# A nanobody against a betaproteobacterial glutaredoxin

The starting design is a nanobody that rests against a helix and a neighbouring strand of a glutaredoxin from Betaproteobacteria. All structures and binding effects described here are computed, and none is measured.

Target: MTALPGRHLTLYSRAWCHLCEQMRDALEPLMREFGATLEVIDVDADPALVALYDELVPVLVCEGVELCHYRLDAERVRAALVRPRA

Starting nanobody: QVQLQESGGGLVAAGGSLRLSCAASGNIIRIIPEGWYRQAPGKERELVASIASDGTTTYADSVKGRFTISRDNAKNTVYLAMASLKPEDTAVYYCAAFILRRSERNPSTLIYGSYWGQGTQVTVSS

Structure prediction before any mutation:
Amino acid sequence: MTALPGRHLTLYSRAWCHLCEQMRDALEPLMREFGATLEVIDVDADPALVALYDELVPVLVCEGVELCHYRLDAERVRAALVRPRA
Amino acid sequence: QVQLQESGGGLVAAGGSLRLSCAASGNIIRIIPEGWYRQAPGKERELVASIASDGTTTYADSVKGRFTISRDNAKNTVYLAMASLKPEDTAVYYCAAFILRRSERNPSTLIYGSYWGQGTQVTVSS
């Protein structure tokens, strides 16, 4: 039996991307604080993701809804992470 | 798949000692051991002891002076030495760590997350 799970976020990202690195670095302490998980997906590994996100990376998504792109919106991320688990 | 496993729990008389250990297994790139928590029935889970990456330790007031947290970085293992145990220490004890790993199905995908052990029961008889 796993411990109580936190929320799950997806970061669409790319190698050699300064903004992507900045957002990932800023997300790590938030993930630890809230016990959440972060999946970092390389959009260049999938042509469908390139078609969706190429000009938008980094894009942070929770449950299909974009929280922010380019730069971290810490207030919106914290709000998404504090919601009770369904 | 990554797993955290506690060991060392059990039944002990008041005044006794136990040593809990927590080992991580699986394909791990980086682990940040965070500490030990406990939960008694009907109560909220509470932090017992934590250890920062620089070795700084923090303890709940109720265990200060009796419990010692330590870490073996070579084995990715964190320990909780518990002495002078009291009946109010009875709880399920959980270790926690923040873990970076690579997805086994998609190696270009990274996964950051907190992992909790299954818990080990500590029961202190009066």
């Amino acid at each position: 039996m796993t411990a109580l799970p936190g929320r799950h976020l997806t970061l669409y990202s790319r190698a050699w991307c300064h903004l992507c690195e900045q957002m990932r670095d800023a997300l790590e302490p938030l993930m630890r604080e809230f016990g959440a998980t972060l999946e970092v997906i390389d959009v260049d590994a999938d042509p469908a993701l390139v078609a969706l996100y190429d000009e938008l990376v980094p894009v942070l998504v929770c449950e299909g809804v974009e929280l922010c792109h380019y730069r971290l919106d810490a207030e919106r991320v914290r709000a998404a992470l504090v919601r009770p688990r369904a | 798949q990554v797993q955290l496993q506690e060991s060392g729990g059990g039944l002990v008389a008041a005044g006794g000692s136990l040593r809990l250990s927590c080992a991580a297994s699986g394909n791990i790139i980086r682990i940040i051991p965070e500490g030990w928590y406990r939960q008694a029935p009907g109560k909220e889970r509470e932090l017992v002891a934590s250890i920062a990456s620089d070795g700084t330790t923090t303890y709940a007031d109720s265990v200060k002076g009796r419990f010692t947290i330590s870490r073996d970085n070579a084995k990715n293992t964190v320990y909780l030495a518990m002495a002078s145990l009291k009946p109010e220490d009875t709880a399920v004890y959980y270790c926690a760590a923040f873990i970076l790993r690579r997805s086994e199905r998609n190696p270009s995908t990274l996964i950051y997350g907190s992992y909790w052990g299954q818990g080990t029961q500590v029961t202190v008889s009066s």

Residues are numbered sequentially along each chain, without an antibody numbering scheme.

The nanobody's CDR3 loop supplies most of the interface. Its Leu110 and Tyr112 form backbone-to-backbone hydrogen bonds with Val40 and Leu38 of the target strand, and its Thr109 lies against target Glu39. On the target helix, Glu28, Met31 and Arg32 meet the nanobody's Phe98, and Glu28 also forms a salt bridge with CDR1 Arg30. Framework Gln118 touches target Met1.

Each mutant carries one replacement in the nanobody and is compared with the reference, the best design so far. The starting design is the first reference.

## 1. Thr109 to Ser

Q: Thr109 in CDR3 rests against target Glu39. What happens when serine takes its place?

A: The mutant scores far below the reference, and no reliable pose emerges. Serine keeps the hydroxyl but lacks the methyl group. Threonine's branched shape may supply both packing and a preference for the extended backbone that suits strand pairing.

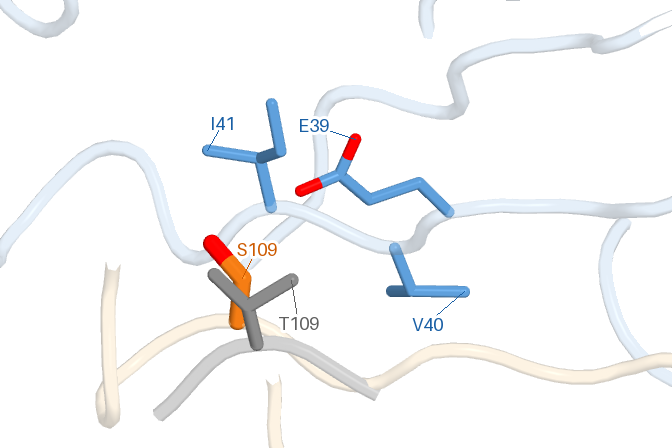
Thr109 to Ser near target Glu39, Val40 and Ile41, with the old side chain gray, the new one orange and target residues blue. Dashes in these pictures mark polar contacts in a single prediction; only those that persist from model to model count as bonds in the text.

## 2. Ser114 to Pro

Q: Ser114 in CDR3 only grazes target Arg32 and Ala36. How does proline fare here?

A: It is predicted to impair binding severely, leaving the placement of the nanobody uncertain. Such light contacts explain little, but this stretch of loop may need a shape that proline's ring prevents.

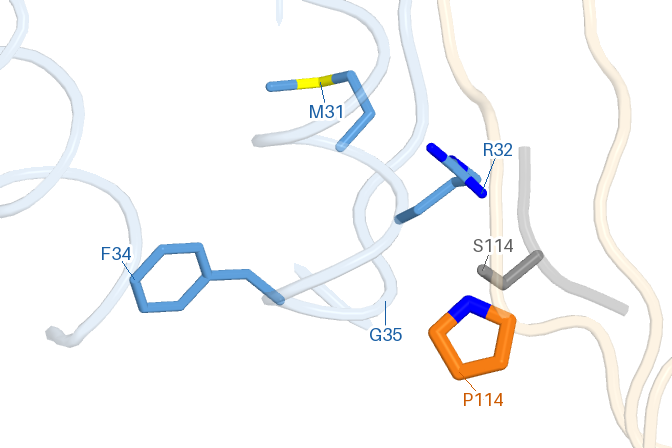
Ser114 to Pro, laid onto the reference pose, near target Met31, Arg32, Phe34 and Gly35.

## 3. Arg30 to Pro

Q: Arg30 in CDR1 forms a salt bridge with target Glu28. What does a proline replacement do?

A: The mutant is far inferior by the score and has no dependable pose. Proline removes the positive charge and also constrains the backbone. Either could be responsible, so this does not establish that the salt bridge is essential.

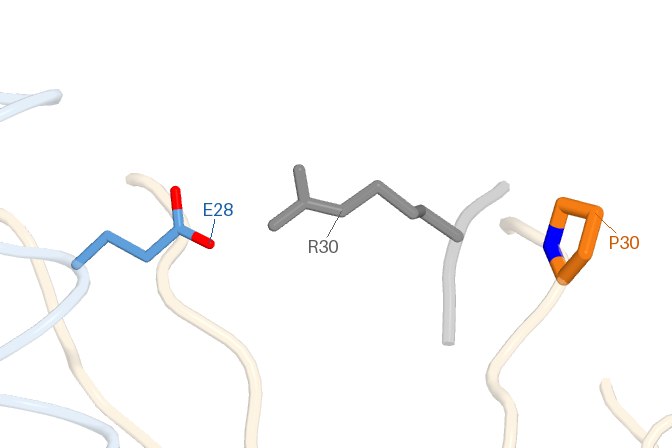
Arg30 to Pro, laid onto the reference pose, near target Glu28.

## 4. Tyr112 to Trp

Q: Tyr112 in CDR3 lies against target Arg24, Leu38 and Val40, and its backbone bonds to Leu38. How does tryptophan compare?

A: It underperforms badly in silico, and the complex cannot be modelled with confidence. The larger double ring may not fit the space between the target's helix and strand.

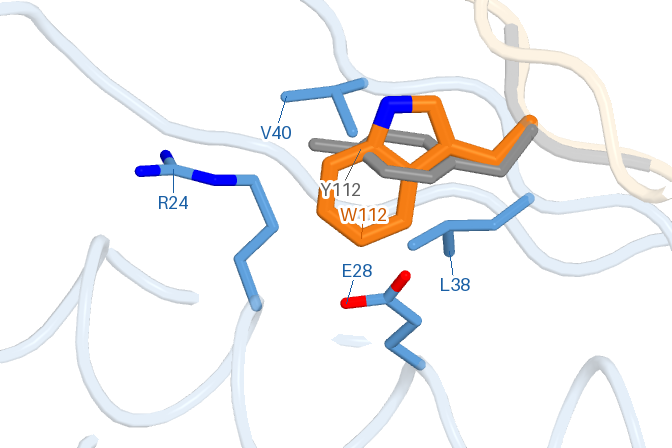
Tyr112 to Trp near target Arg24, Glu28, Leu38 and Val40.

## 5. Thr109 to Phe

Q: Thr109 sits on target Glu39. What is the effect of an aromatic ring in this position?

A: The score falls far below that of the reference, with no trustworthy pose. Phenylalanine adds bulk and offers no polar group to the acidic neighbour. Together with the serine result, this suggests that threonine's particular size and branching matter.

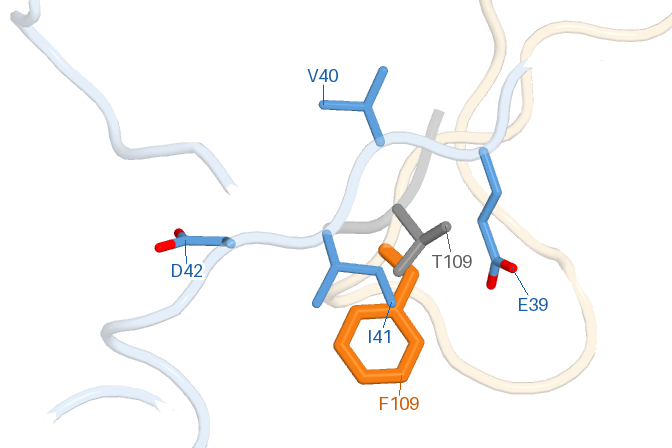
Thr109 to Phe near target Glu39, Val40, Ile41 and Asp42.

## 6. Ile32 to Pro

Q: The nanobody's Ile32, in CDR1, makes only faint contact with target Glu28 and Arg32. What follows when it becomes proline?

A: The replacement is predicted to impair binding greatly, and no clear pose is found. With little contact to lose, the likelier cause is a distorted CDR1, which would now have consecutive prolines at positions 32 and 33.

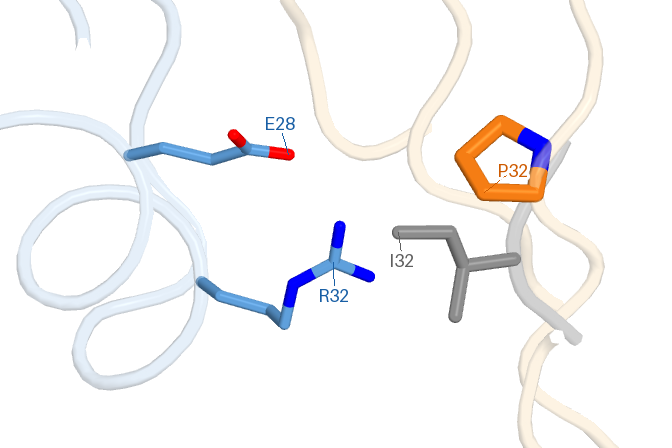
Ile32 to Pro near target Glu28 and Arg32.

## 7. Tyr112 to Arg

Q: The ring of Tyr112 meets target Arg24, Leu38 and Val40. How does a long, positively charged side chain perform?

A: By the score it is far inferior, and its binding mode is unresolved. Arginine probably covers the nonpolar Leu38 and Val40 poorly, and its charge may be unwelcome beside target Arg24.

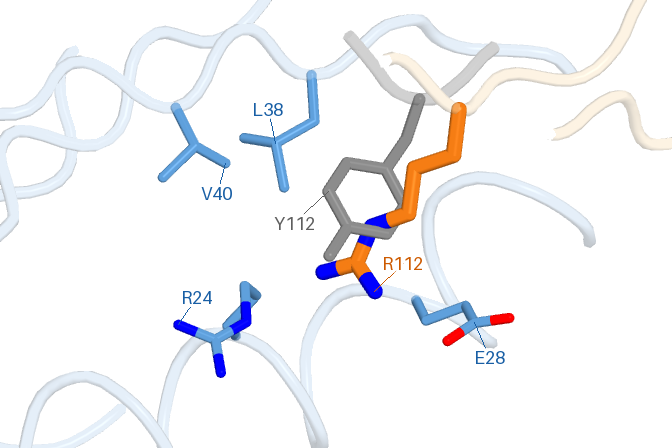
Tyr112 to Arg, laid onto the reference pose, near target Arg24, Glu28, Leu38 and Val40.

## 8. Ser108 to Thr

Q: Ser108 in CDR3 brushes target Val40, Asp42 and Ala45. What does an extra methyl group do?

A: The mutant outperforms the reference in silico and becomes the new reference. Thr108 packs against target Ala45. Farther away, the nanobody's Val2 and Tyr115 gain contact with target Met1, and Trp116 gains a backbone-to-backbone hydrogen bond with target Thr2. The methyl may suit alanine's small nonpolar surface, while the distant changes suggest that the whole loop settles differently.

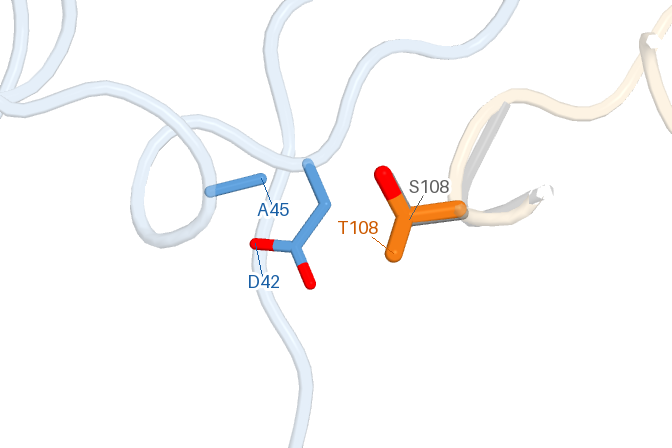
Ser108 to Thr near target Asp42 and Ala45.

## 9. Tyr115 to Trp

Q: Tyr115 in CDR3 now lies against target Met1 and Ala3. What comes of enlarging its ring?

A: This mutant scores below the reference. Trp115 keeps both contacts and adds target Thr2, but a backbone hydrogen bond between the nanobody's Ser114 and target Leu4 disappears. The bulkier ring may nudge the two backbones apart, costing more than the added packing provides.

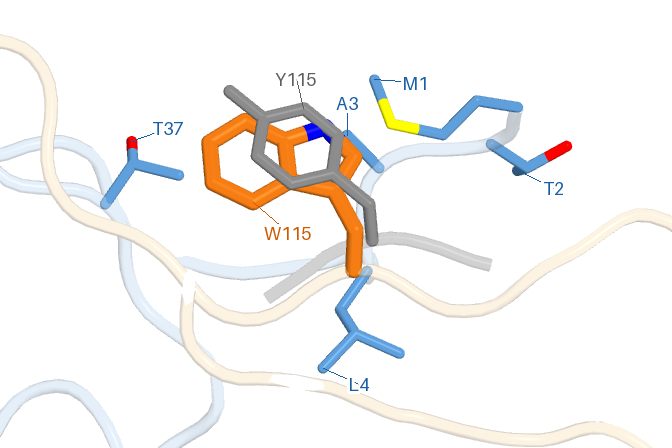
Tyr115 to Trp near target Met1, Thr2, Ala3, Leu4 and Thr37.

## 10. Gly113 to Ser

Q: Gly113 in CDR3 sits at the fringe of target Ala36 and Thr37. What happens when it gains a side chain?

A: Serine is predicted to impair binding sharply, and the model settles on no convincing pose. Just beyond the paired strand, the loop may need glycine's unusual backbone angles or have no room for extra atoms.

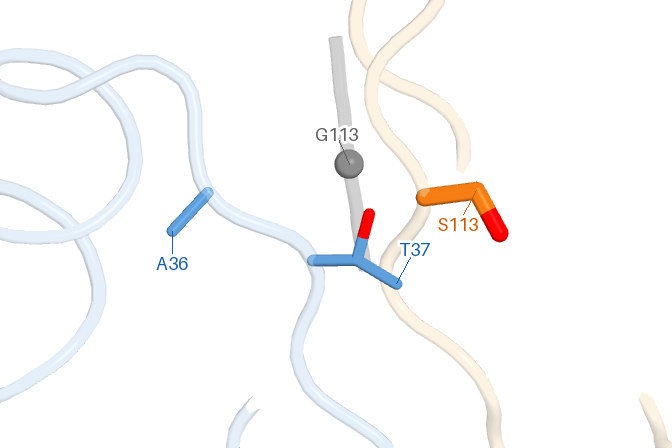
Gly113 to Ser near target Ala36 and Thr37.

## 11. Tyr112 to Gln

Q: In the current reference, Tyr112 covers target Leu38 and Val40 and keeps its backbone bond to Leu38. How does glutamine do?

A: It is inferior by the score. Gln112 retains the hydrogen bond and the packing on Leu38 but loses Val40. A slim polar side chain apparently preserves the strand pairing without covering the nonpolar patch as well as tyrosine does.

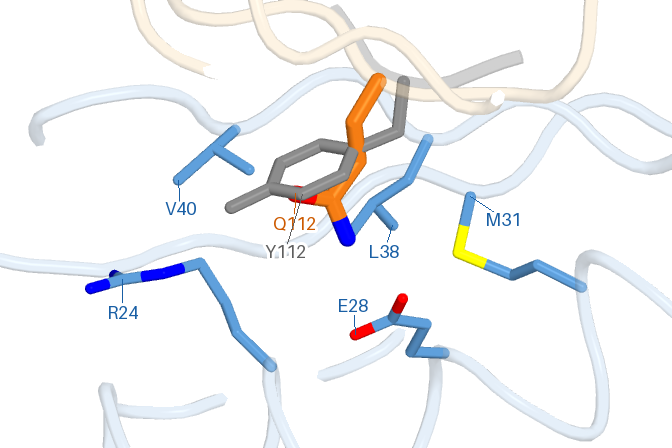
Tyr112 to Gln near target Arg24, Glu28, Met31, Leu38 and Val40.

## 12. Leu110 to Gly

Q: Leu110 in CDR3 bonds through its backbone to target Val40. What is the result of removing its side chain?

A: The mutant underperforms by a wide margin in silico and lacks a credible pose. Glycine can in principle make the same hydrogen bond, but its flexibility probably makes the strand harder to hold in position. Leucine may also support the loop from within.

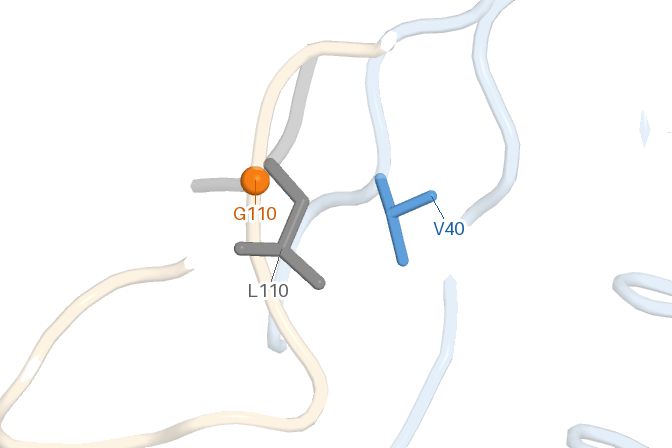
Leu110 to Gly near target Val40.

## 13. Ile32 to Phe

Q: The nanobody's Ile32 scarcely reaches target Glu28 and Arg32. How does phenylalanine change matters?

A: It is predicted to improve binding, so this mutant becomes the reference, with Thr108 retained. Phe32 packs against target Glu28, and neighbouring Pro33 now meets target Arg32. The nanobody gives up the Arg30 salt bridge to Glu28, the Val2 contact with Met1 and the Ser114 backbone bond to Leu4.

The ring probably reaches the carbon portion of the glutamate side chain and seats CDR1 better on the helix. That appears to outweigh the losses.

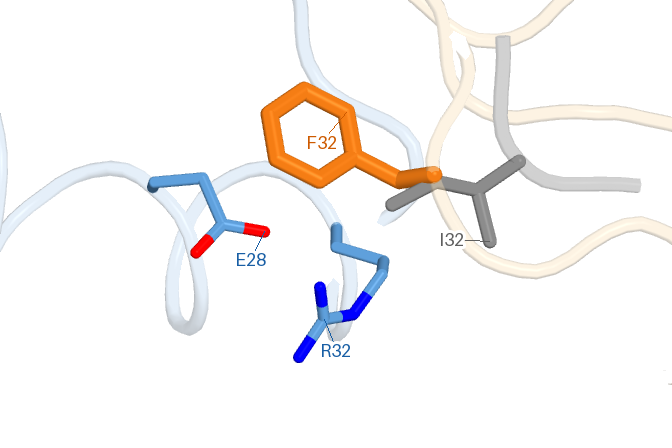
Ile32 to Phe near target Glu28 and Arg32.

## 14. Ser114 to Met

Q: Ser114 now makes only a glancing contact with target Gly35. What does a longer, nonpolar side chain do?

A: The mutant scores far below the reference. Met114 merely skims target Arg32, and the contacts do not account for so large a drop. Taken with the proline result, it suggests that this part of CDR3 prefers a small, polar residue.

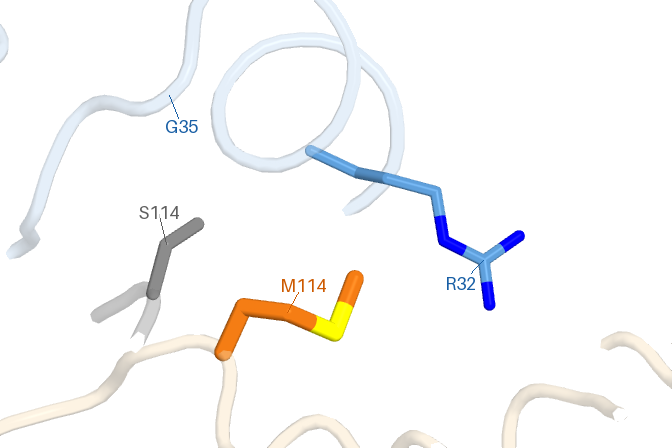
Ser114 to Met near target Arg32 and Gly35.

## 15. Tyr112 to Trp with Thr108 and Phe32 present

Q: Tyr112 now touches target Arg24, Glu28, Leu38 and Val40, still bonding to the Leu38 backbone. How does tryptophan fare in this setting?

A: Once again it is far inferior by the score, with no reliable pose. The same outcome in both backgrounds suggests a local limit on the ring's size or shape.

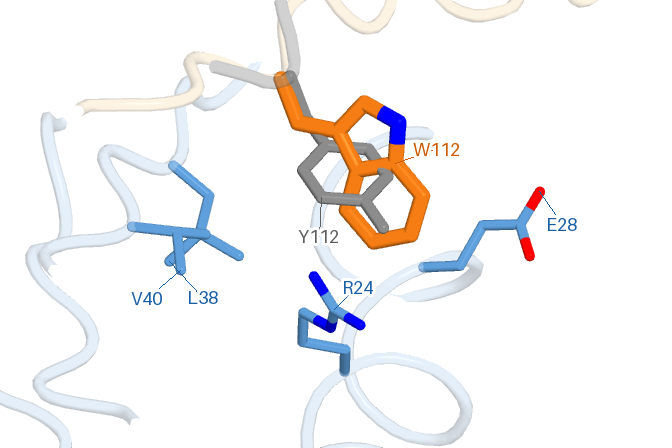
Tyr112 to Trp near target Arg24, Glu28, Leu38 and Val40.

## 16. Pro33 to Glu

Q: Pro33 in CDR1 rests against target Arg32. What happens when it becomes glutamate?

A: The mutant scores above the reference and replaces it. Glu33 keeps the packing against target Arg32 and adds a salt bridge to it, while framework Tyr37 gains contact with target Met1. Pairing opposite charges is the likely benefit, although releasing proline's backbone constraint may contribute.

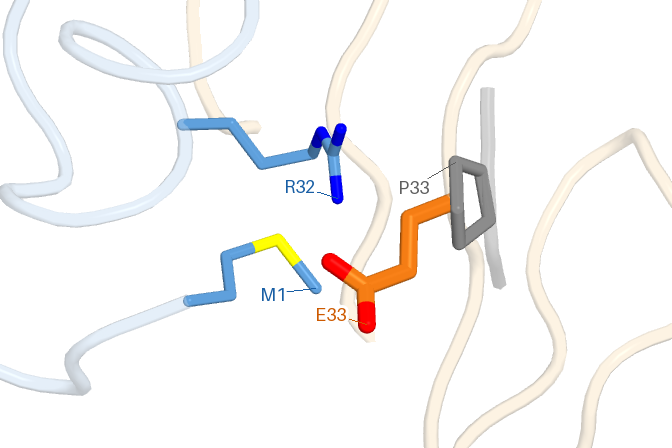
Pro33 to Glu near target Met1 and Arg32.

## The resulting design

The best design combines Ser108 to Thr, Ile32 to Phe and Pro33 to Glu. It scores far above the starting design, and its interface is predicted with confidence.

Final nanobody: QVQLQESGGGLVAAGGSLRLSCAASGNIIRIFEEGWYRQAPGKERELVASIASDGTTTYADSVKGRFTISRDNAKNTVYLAMASLKPEDTAVYYCAAFILRRSERNPTTLIYGSYWGQGTQVTVSS

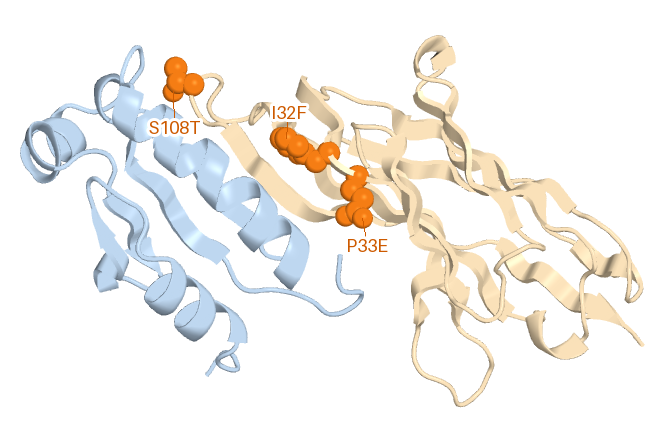
The whole final complex, with the target pale blue, the nanobody pale orange and the side chains that differ from the start as orange spheres.

## What this target wants from a binder

Along the target strand, the predictions favor backbone pairing from the nanobody's Leu110 to Val40 and from its Tyr112 to Leu38. Tyrosine, which covers target Glu28, Leu38 and Val40, does better at position 112 than the larger, charged or slimmer polar residues tried. Threonine is preferred at 109, against target Glu39, and at 108, although its contact with Ala45 is not prominent in the final model.

On the target helix, the predictions favor aromatic packing and a matched charge. The nanobody's Phe32 lies on Glu28, its Phe98 covers Met31 and Arg32, and its acidic Glu33 pairs with Arg32. Target Met1 is held by the nanobody's Ala96 and by Tyr37, which also hydrogen-bonds to its backbone. Positions 37, 96 and 98 are not varied here, so their preferences remain open.

The predictions argue against proline at nanobody positions 30, 32 and 114, glycine at 110, and added bulk at 109 or 112 through 115. They favor leaving the shape of the strand-pairing CDR3 intact while fitting CDR1 more closely to the helix.